Engineer: A lone phenylalanine sits among the arginines at this site on a MarR-family regulatory protein from Pseudomonadota, our target.

The target sequence is: MITSHHLQQASRLRGQVTALNRRLRREAQADPVQFSQLVVLGAIDRLGGDVTPSALASAERMRSSNLAALLRELEGGGLIQRHADPADGRKSRVSLTASGKRMLYGNRAKREEWLVRAMHACLTAGERELLAAAGPLLERLAQFDEAAGAASPAPSPRSSR

The starting minibinder, 82 residues long, is: SSRAKLLKINEIALHHALLGFGDREEDVPKELIQKIYDEFEKRFGGTDYNALSHKERSSLFDDMWDMIDDLFDPYLDELAAQ

Predicted starting complex, target first:
Amino acid sequence: MITSHHLQQASRLRGQVTALNRRLRREAQADPVQFSQLVVLGAIDRLGGDVTPSALASAERMRSSNLAALLRELEGGGLIQRHADPADGRKSRVSLTASGKRMLYGNRAKREEWLVRAMHACLTAGERELLAAAGPLLERLAQFDEAAGAASPAPSPRSSR
Amino acid sequence: SSRAKLLKINEIALHHALLGFGDREEDVPKELIQKIYDEFEKRFGGTDYNALSHKERSSLFDDMWDMIDDLFDPYLDELAAQ
Repeated sequence: MITSHHLQQASRLRGQVTALNRRLRREAQADPVQFSQLVVLGAIDRLGGDVTPSALASAERMRSSNLAALLRELEGGGLIQRHADPADGRKSRVSLTASGKRMLYGNRAKREEWLVRAMHACLTAGERELLAAAGPLLERLAQFDEAAGAASPAPSPRSSR
Repeated sequence: SSRAKLLKINEIALHHALLGFGDREEDVPKELIQKIYDEFEKRFGGTDYNALSHKERSSLFDDMWDMIDDLFDPYLDELAAQ
């Protein structure tokens, strides 16, 4: 039974997660072109660093034409490289170049470094441990799939917002 | 053109804001989508994107995303209350 209290808790949590993500996004200072690139680079990295465009489109819920344009831009900018799928030469795969990795990891570092500073400035040691313990709970919620019931797929964090 | 770039940026912000809420654009009421683009024109339609620095472009993108989130909050709160 969903109660008014449960709905209020959910609304507060949603707002808290949104507010923190808004701040993390601003600390990274990516312009819209860089942000779109970082989303795709991040997805390639999360999916194992060597993926088909179709797997990437599915993970990002993107139309194939939009993703194809972004991949061409990324390849032209030297951030990804393409190669033939060893198992099926008709398919292509994409992976990050050294430049792509530097861009991705540099952006992550900005957000993580800010978060570490904020946690130490705003939270006690005990509060930091409490927050760290809550992380796995957030991961389980992010991966919940109502169609599959309570089944837990391989972790695929959606934290790059 | 500047206007085309502004529209594209708003599309990017909307796409990712919706992913953050677990929604797809086709699942969102058309009135809310229209309201988002109306507010976009009101707040950002006069911006010369090509004259903006990198930092100003980043701030613009974040402002568009915040606008979208703010328009979504009453809608999501209303759904949660039902």

What kind of evidence do we have?

Analyst: Every structure and binding outcome here is a computed prediction, with no laboratory measurement behind it. Each trial makes a replacement in the incumbent, the best design so far, and is judged against it.

Engineer: The binder's Ile12, in helix 1, only grazes the target's Pro32 and Ser36. Any binding benefit from I12N?

Analyst: None. It's a predicted liability, so the starting design stays. The variant has no reliably modelled placement, which leaves its contacts unknown. A polar amide may be a poor neighbor for the nonpolar proline ring.

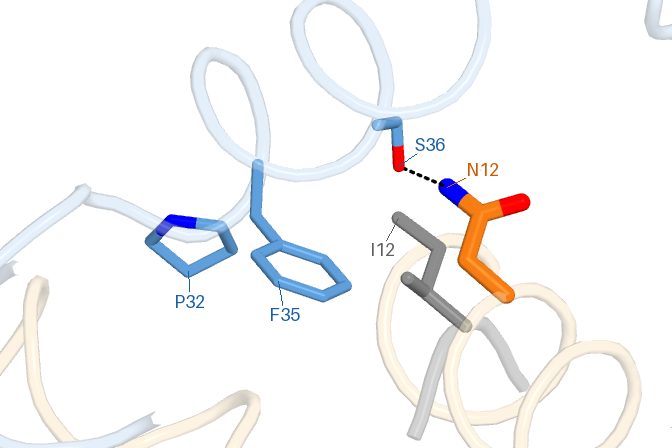
I12N beside target Pro32, Phe35 and Ser36, with the old side chain gray, the new one orange and the target's residues blue. Only one of the repeated predictions is pictured each time, with dashes for its possible hydrogen bonds; the description keeps to bonds found in a majority of the models.

Engineer: In helix 3, the binder's Asp62 makes a salt bridge and a backbone hydrogen bond with target Arg25, and rests against Arg26. Would D62F give a stronger or weaker binder?

Analyst: Far stronger, by prediction, and it becomes the incumbent. Phe62 lies against the target's Arg25, Arg26 and Phe35. The binder shifts, and its Asp69 gains a salt bridge to target Arg25, while its Ser58 loses hydrogen bonds to the target backbone at Gln29 and Asp31 and its Leu76 leaves target Arg14. Arginine offers a carbon chain and a flat face as well as a charge, so a ring that covers these and reaches Phe35 probably outweighs the old ion pair.

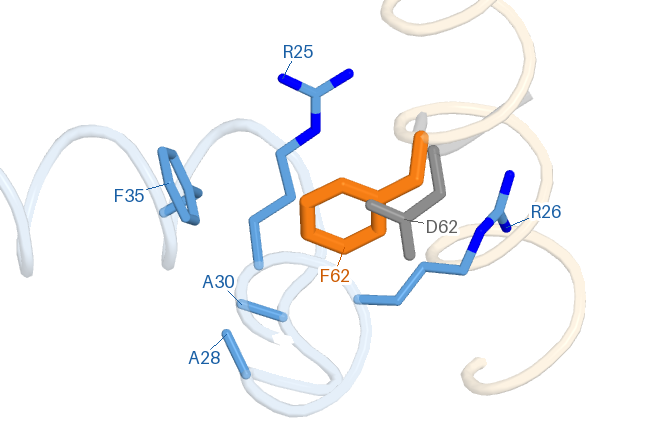
D62F with target Arg25, Arg26 and Phe35.

Engineer: The binder's Asp69, also in helix 3, now pairs with target Arg22 and Arg25. Which direction does affinity move with D69E?

Analyst: Upward, in the prediction, so it is carried forward. Glu69 keeps those salt bridges and also packs against Arg22. The extra methylene probably lets the acid reach its partners more comfortably.

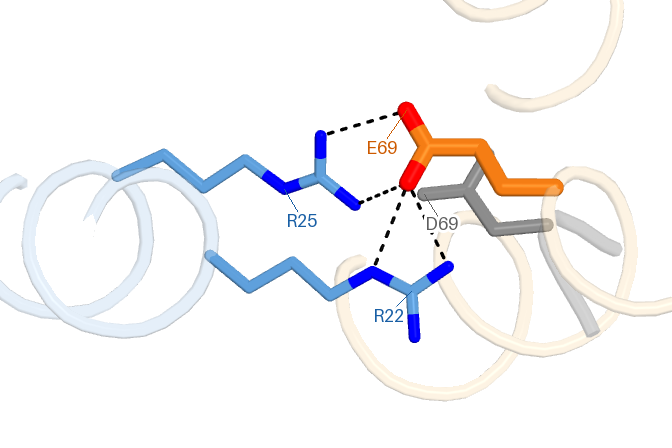
D69E with target Arg22 and Arg25.

Engineer: Ile9, in the binder's helix 1, leans on target Pro32. Does the I9A variant bind less or more avidly than the incumbent?

Analyst: More avidly, as modelled, and it takes over. Ala9 still touches Pro32, while the binder's His54 gains packing with target Gln34 and its Ser58 with target Ala30. A smaller side chain may let the binder settle more snugly.

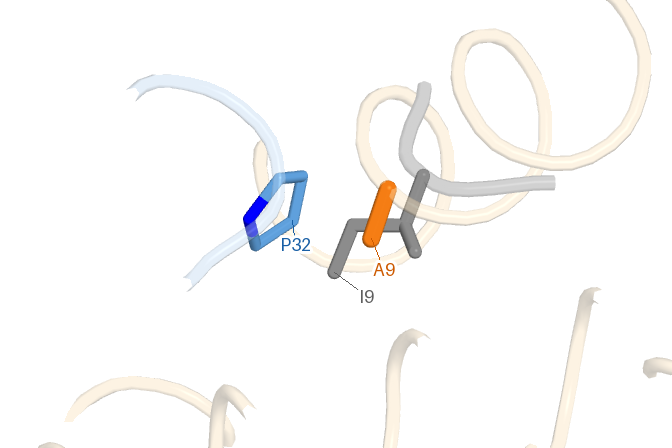
I9A with target Pro32.

Engineer: The binder's Ser58, in helix 3, sits against target Gln29 and Ala30 and hydrogen-bonds to the Ala30 backbone. Is S58M likely to harm binding?

Analyst: Yes, harm is predicted, and serine stays. Met58 contacts the target's Gln29, Ala30 and Asp31, but the hydrogen bond goes, as does the packing of binder His54 against target Gln34. This target loop seems to suit a small hydroxyl better than a long nonpolar chain.

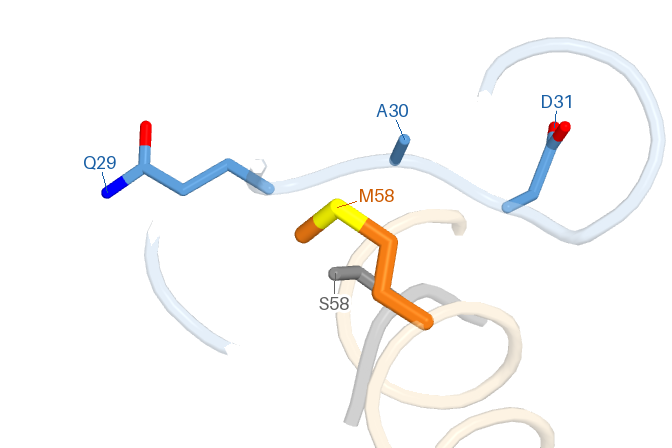
S58M with target Gln29, Ala30 and Asp31.

Engineer: Phe61, in the binder's helix 3, rests on target Pro32 and Phe35. True or false: F61K changes binding very little.

Analyst: False; predicted binding deteriorates sharply, and the incumbent stands. Lys61 forms a salt bridge with target Asp31 and still meets Pro32, but leaves Phe35. The binder moves, so that its Ala9 and Ile12 lose Pro32 and its His16 loses Phe35. New contacts from its Phe62 and Asp66 evidently cannot make up for disrupting that hydrophobic cluster.

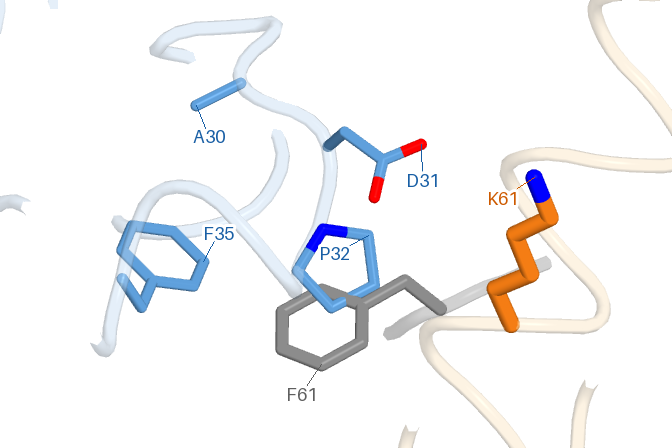
F61K with target Asp31, Pro32 and Phe35.

Engineer: Farther along helix 3, the binder's Asp73 has a salt bridge with target Arg14. Does D73I bring any binding benefit?

Analyst: No benefit and no harm are predicted, so it isn't adopted. Ile73 only brushes target Arg14 and Arg22, and binder Glu26 loses its salt bridge to target Arg63. The binder's Asp77 picks up Arg14, which may compensate.

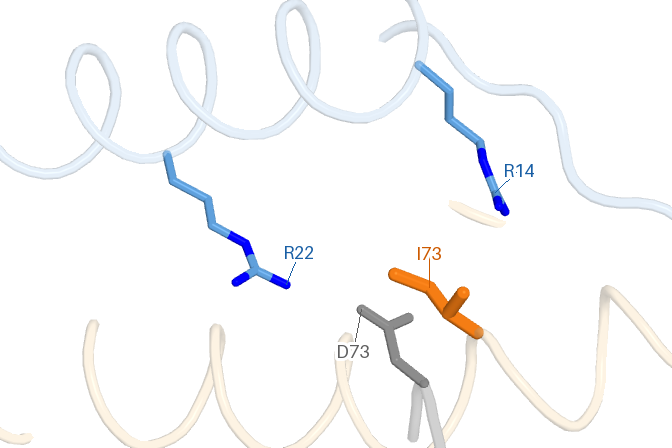
D73I with target Arg14 and Arg22.

Engineer: The binder's Trp65, in helix 3, covers target Arg25 and Phe35. With W65M, would you call the binder stronger or weaker?

Analyst: Neither; its computed binding is comparable, and tryptophan remains. Met65 touches the same residues, suggesting that a flexible nonpolar chain can do the indole's job here.

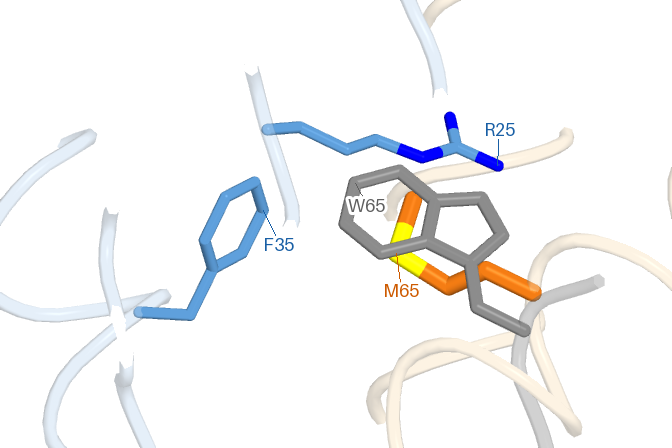
W65M with target Arg25 and Phe35.

Engineer: Asp23, in a binder loop, has only a glancing contact with target Arg61. Which way does D23Y move affinity?

Analyst: Nowhere; predicted affinity stays put, as does the incumbent. Tyr23 finds no consistent partner on the target, so the position is probably too peripheral to matter much.

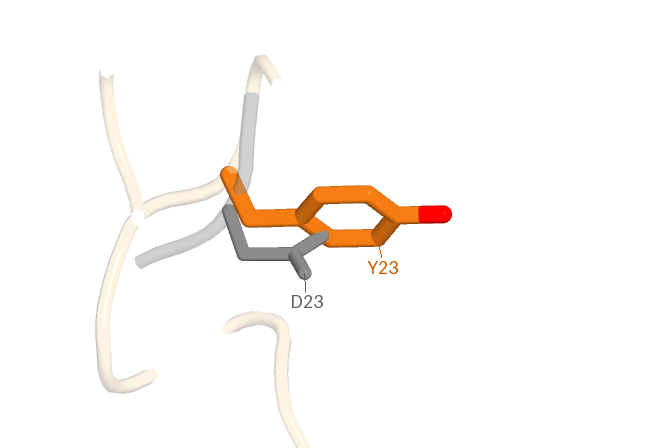
D23Y, with no target residue near enough to be drawn.

Engineer: The binder's Asp63, in helix 3, forms an ion pair with target Arg26. Does the D63N variant bind less or more avidly?

Analyst: About equally avidly, by prediction, so aspartate is kept. Asn63 hydrogen-bonds to Arg26, though binder Glu26 parts from target Arg63. A neutral polar contact appears sufficient here, perhaps because binder Asp66 also pairs with Arg26.

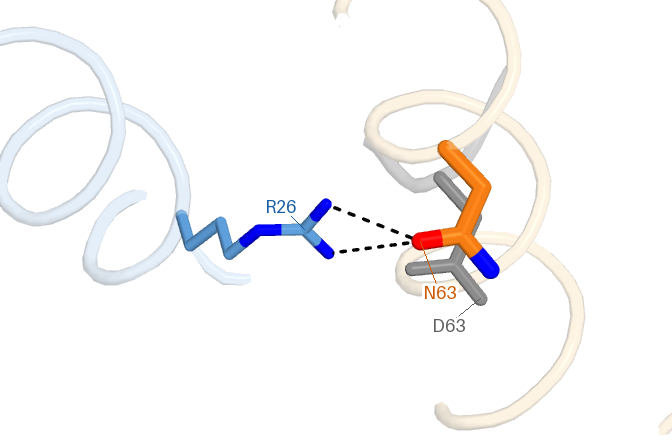
D63N with target Arg26.

Engineer: Back at the binder's Asp73, paired with target Arg14, is D73L likely to be harmful?

Analyst: No, it's expected to be neutral, and the incumbent holds. Leu73 hardly reaches Arg14. As with isoleucine, binder Asp77 takes over that arginine and the link from binder Glu26 to target Arg63 disappears. Either acid seems able to serve Arg14.

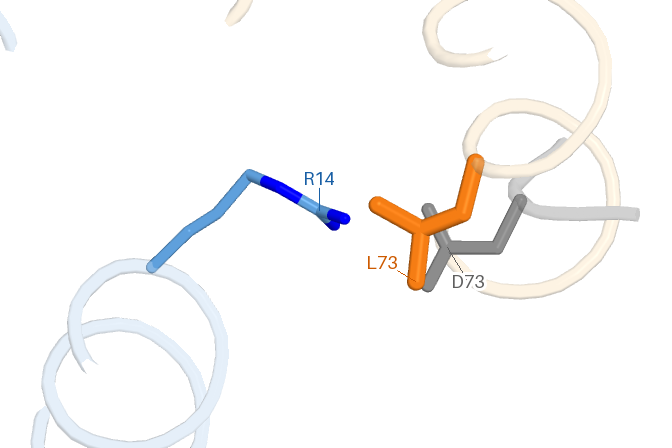
D73L with target Arg14.

Engineer: Ser59, in the binder's helix 3, just skims target Arg26. True or false: S59F leaves binding much as it is.

Analyst: True, according to the prediction, and serine is retained. Phe59 likewise only skims Arg26. An aromatic ring presumably adds little where it has so little target surface to cover.

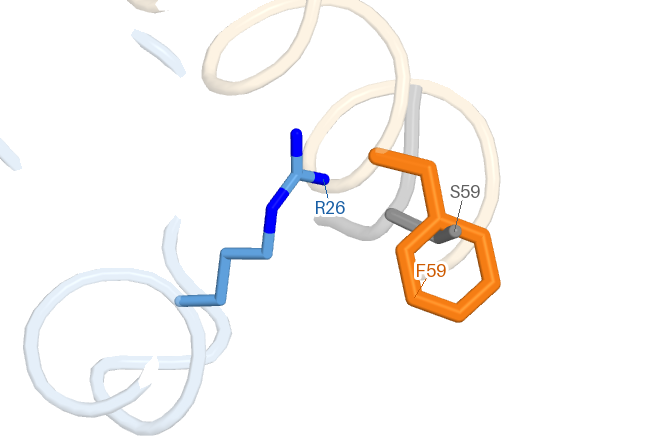
S59F with target Arg26.

Engineer: The binder's His16, in helix 1, lies against target Phe35 and Val39. Any gain in binding from H16N?

Analyst: No modelled gain, and no loss, so histidine stays. Asn16 keeps Phe35 and gives up Val39, which suggests the valine contact contributes little.

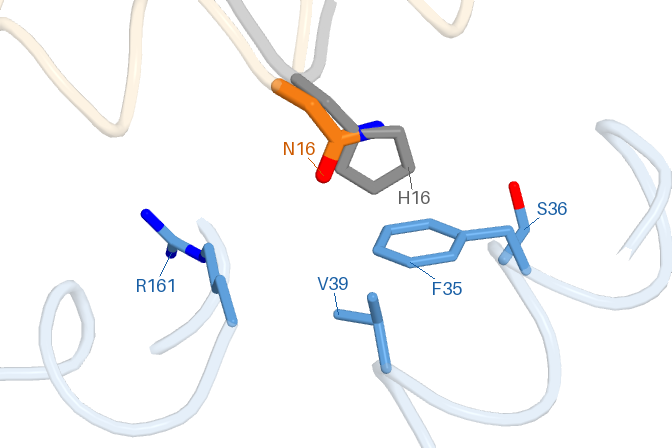
H16N with target Phe35, Ser36 and Val39.

Engineer: The binder's Phe62 packs against target Arg25, Arg26 and Phe35, with a backbone hydrogen bond to Arg26. Would F62D make a stronger or weaker binder?

Analyst: Weaker, as computed, so the ring stays. Asp62 regains its salt bridge with Arg25 and has backbone hydrogen bonds to Arg25 and Arg26, but misses Phe35. Despite some new polar contacts elsewhere, binder Glu69 loses target Arg25, binder Ser58 loses its hydrogen bond to target Ala30, and binder Leu19 leaves target Arg61. Packing again seems worth more here than charge, and Asp62 may compete with Glu69 for the same arginine.

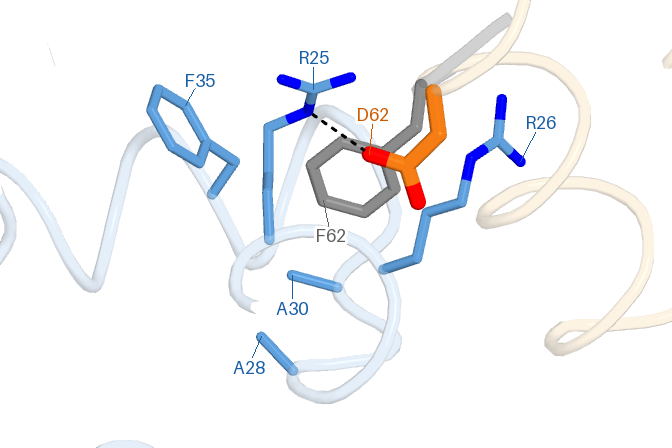
F62D with target Arg25, Arg26 and Phe35.

Engineer: Leu19, in the binder's helix 1, rests against target Arg61. Where does affinity go with L19N?

Analyst: It stays about level in the prediction, and the incumbent is unchanged. Asn19 has only faint contact with the target's Glu60 and Arg61, so the leucine's packing is probably dispensable.

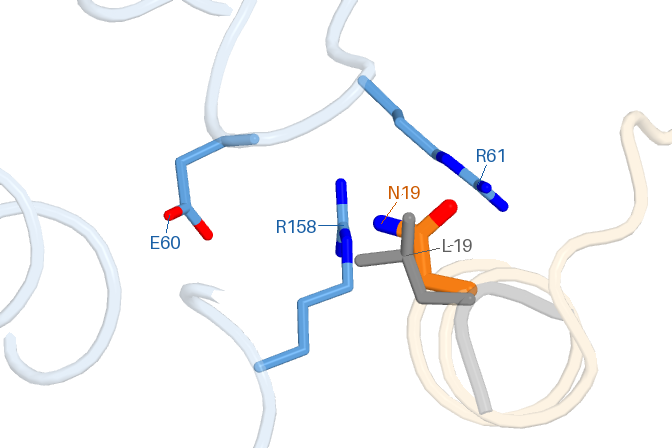
L19N with target Glu60, Arg61 and Arg158.

Engineer: In the incumbent, the binder's Ile12 sits against target Pro32. Does the I12A variant hold the target less or more avidly?

Analyst: Less avidly, as modelled, so isoleucine remains. Ala12 scarcely reaches Pro32. Binder Asp66 gains a backbone hydrogen bond with target Arg22, while binder Glu26 loses target Arg63. Taken with I12N, this suggests that position 12 needs both bulk and nonpolar character.

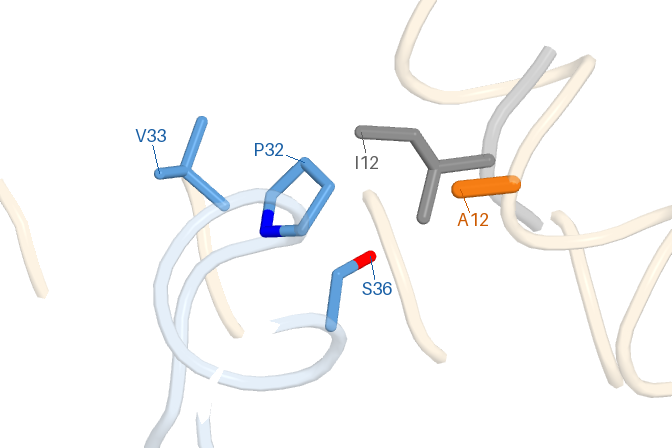
I12A with target Pro32, Val33 and Ser36.

Engineer: Returning to the binder's Phe61, against target Pro32 and Phe35, is F61S likely to hurt binding?

Analyst: Yes, the predicted harm is large, and phenylalanine is kept. The variant's position on the target is too uncertain to describe contacts. Since lysine also fares very poorly, losing the ring's broad nonpolar surface is the likely cause.

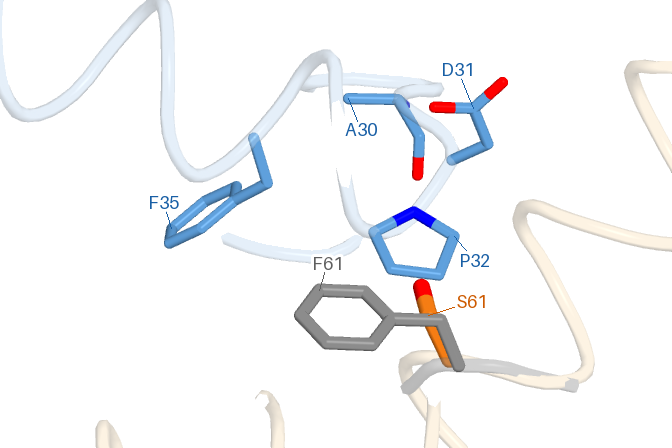
F61S laid onto the earlier design's pose, with target Asp31, Pro32 and Phe35.

Engineer: Which design comes out best overall?

Analyst: The one carrying I9A+D62F+D69E. It is predicted to bind far better than the start, and its interface is modelled with confidence.

Its sequence is: SSRAKLLKANEIALHHALLGFGDREEDVPKELIQKIYDEFEKRFGGTDYNALSHKERSSLFFDMWDMIEDLFDPYLDELAAQ

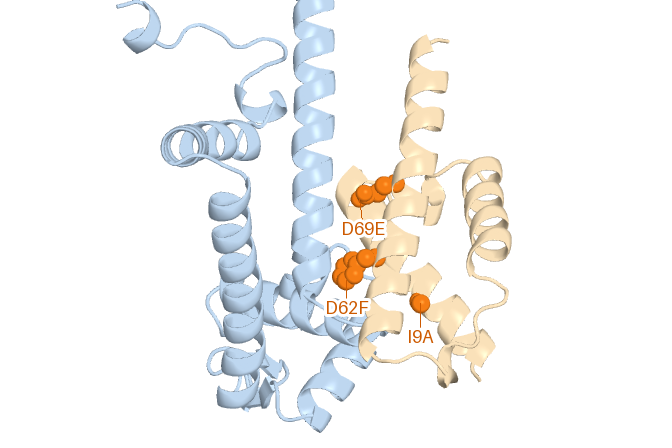
The whole final complex, with the target pale blue, the binder pale orange and the side chains that differ from the start as orange spheres.

Engineer: So what does this target want from a binder?

Analyst: The predictions favor a fitted nonpolar cover for the target's Pro32 and Phe35. On the binder, that means phenylalanine at 61, another at 62 reaching from Phe35 to target Arg25 and Arg26, a bulky nonpolar residue such as isoleucine at 12, and a small one at 9. Serine at binder position 58 suits the backbone of the target's loop.

Beside that patch, the favored design faces the target's Arg22, Arg25 and Arg26 with acids. Glutamate is preferred to aspartate at binder position 69; the binder's Asp66 and Asp70 also form salt bridges, though no trial tests them. Binder positions 16, 19, 23, 59, 63, 65 and 73 tolerate the replacements tried, without predicted gain.

The predictions argue against lysine or serine at 61, a smaller or polar residue at 12, methionine at 58, and aspartate at 62, however inviting the neighboring arginines make an acid look.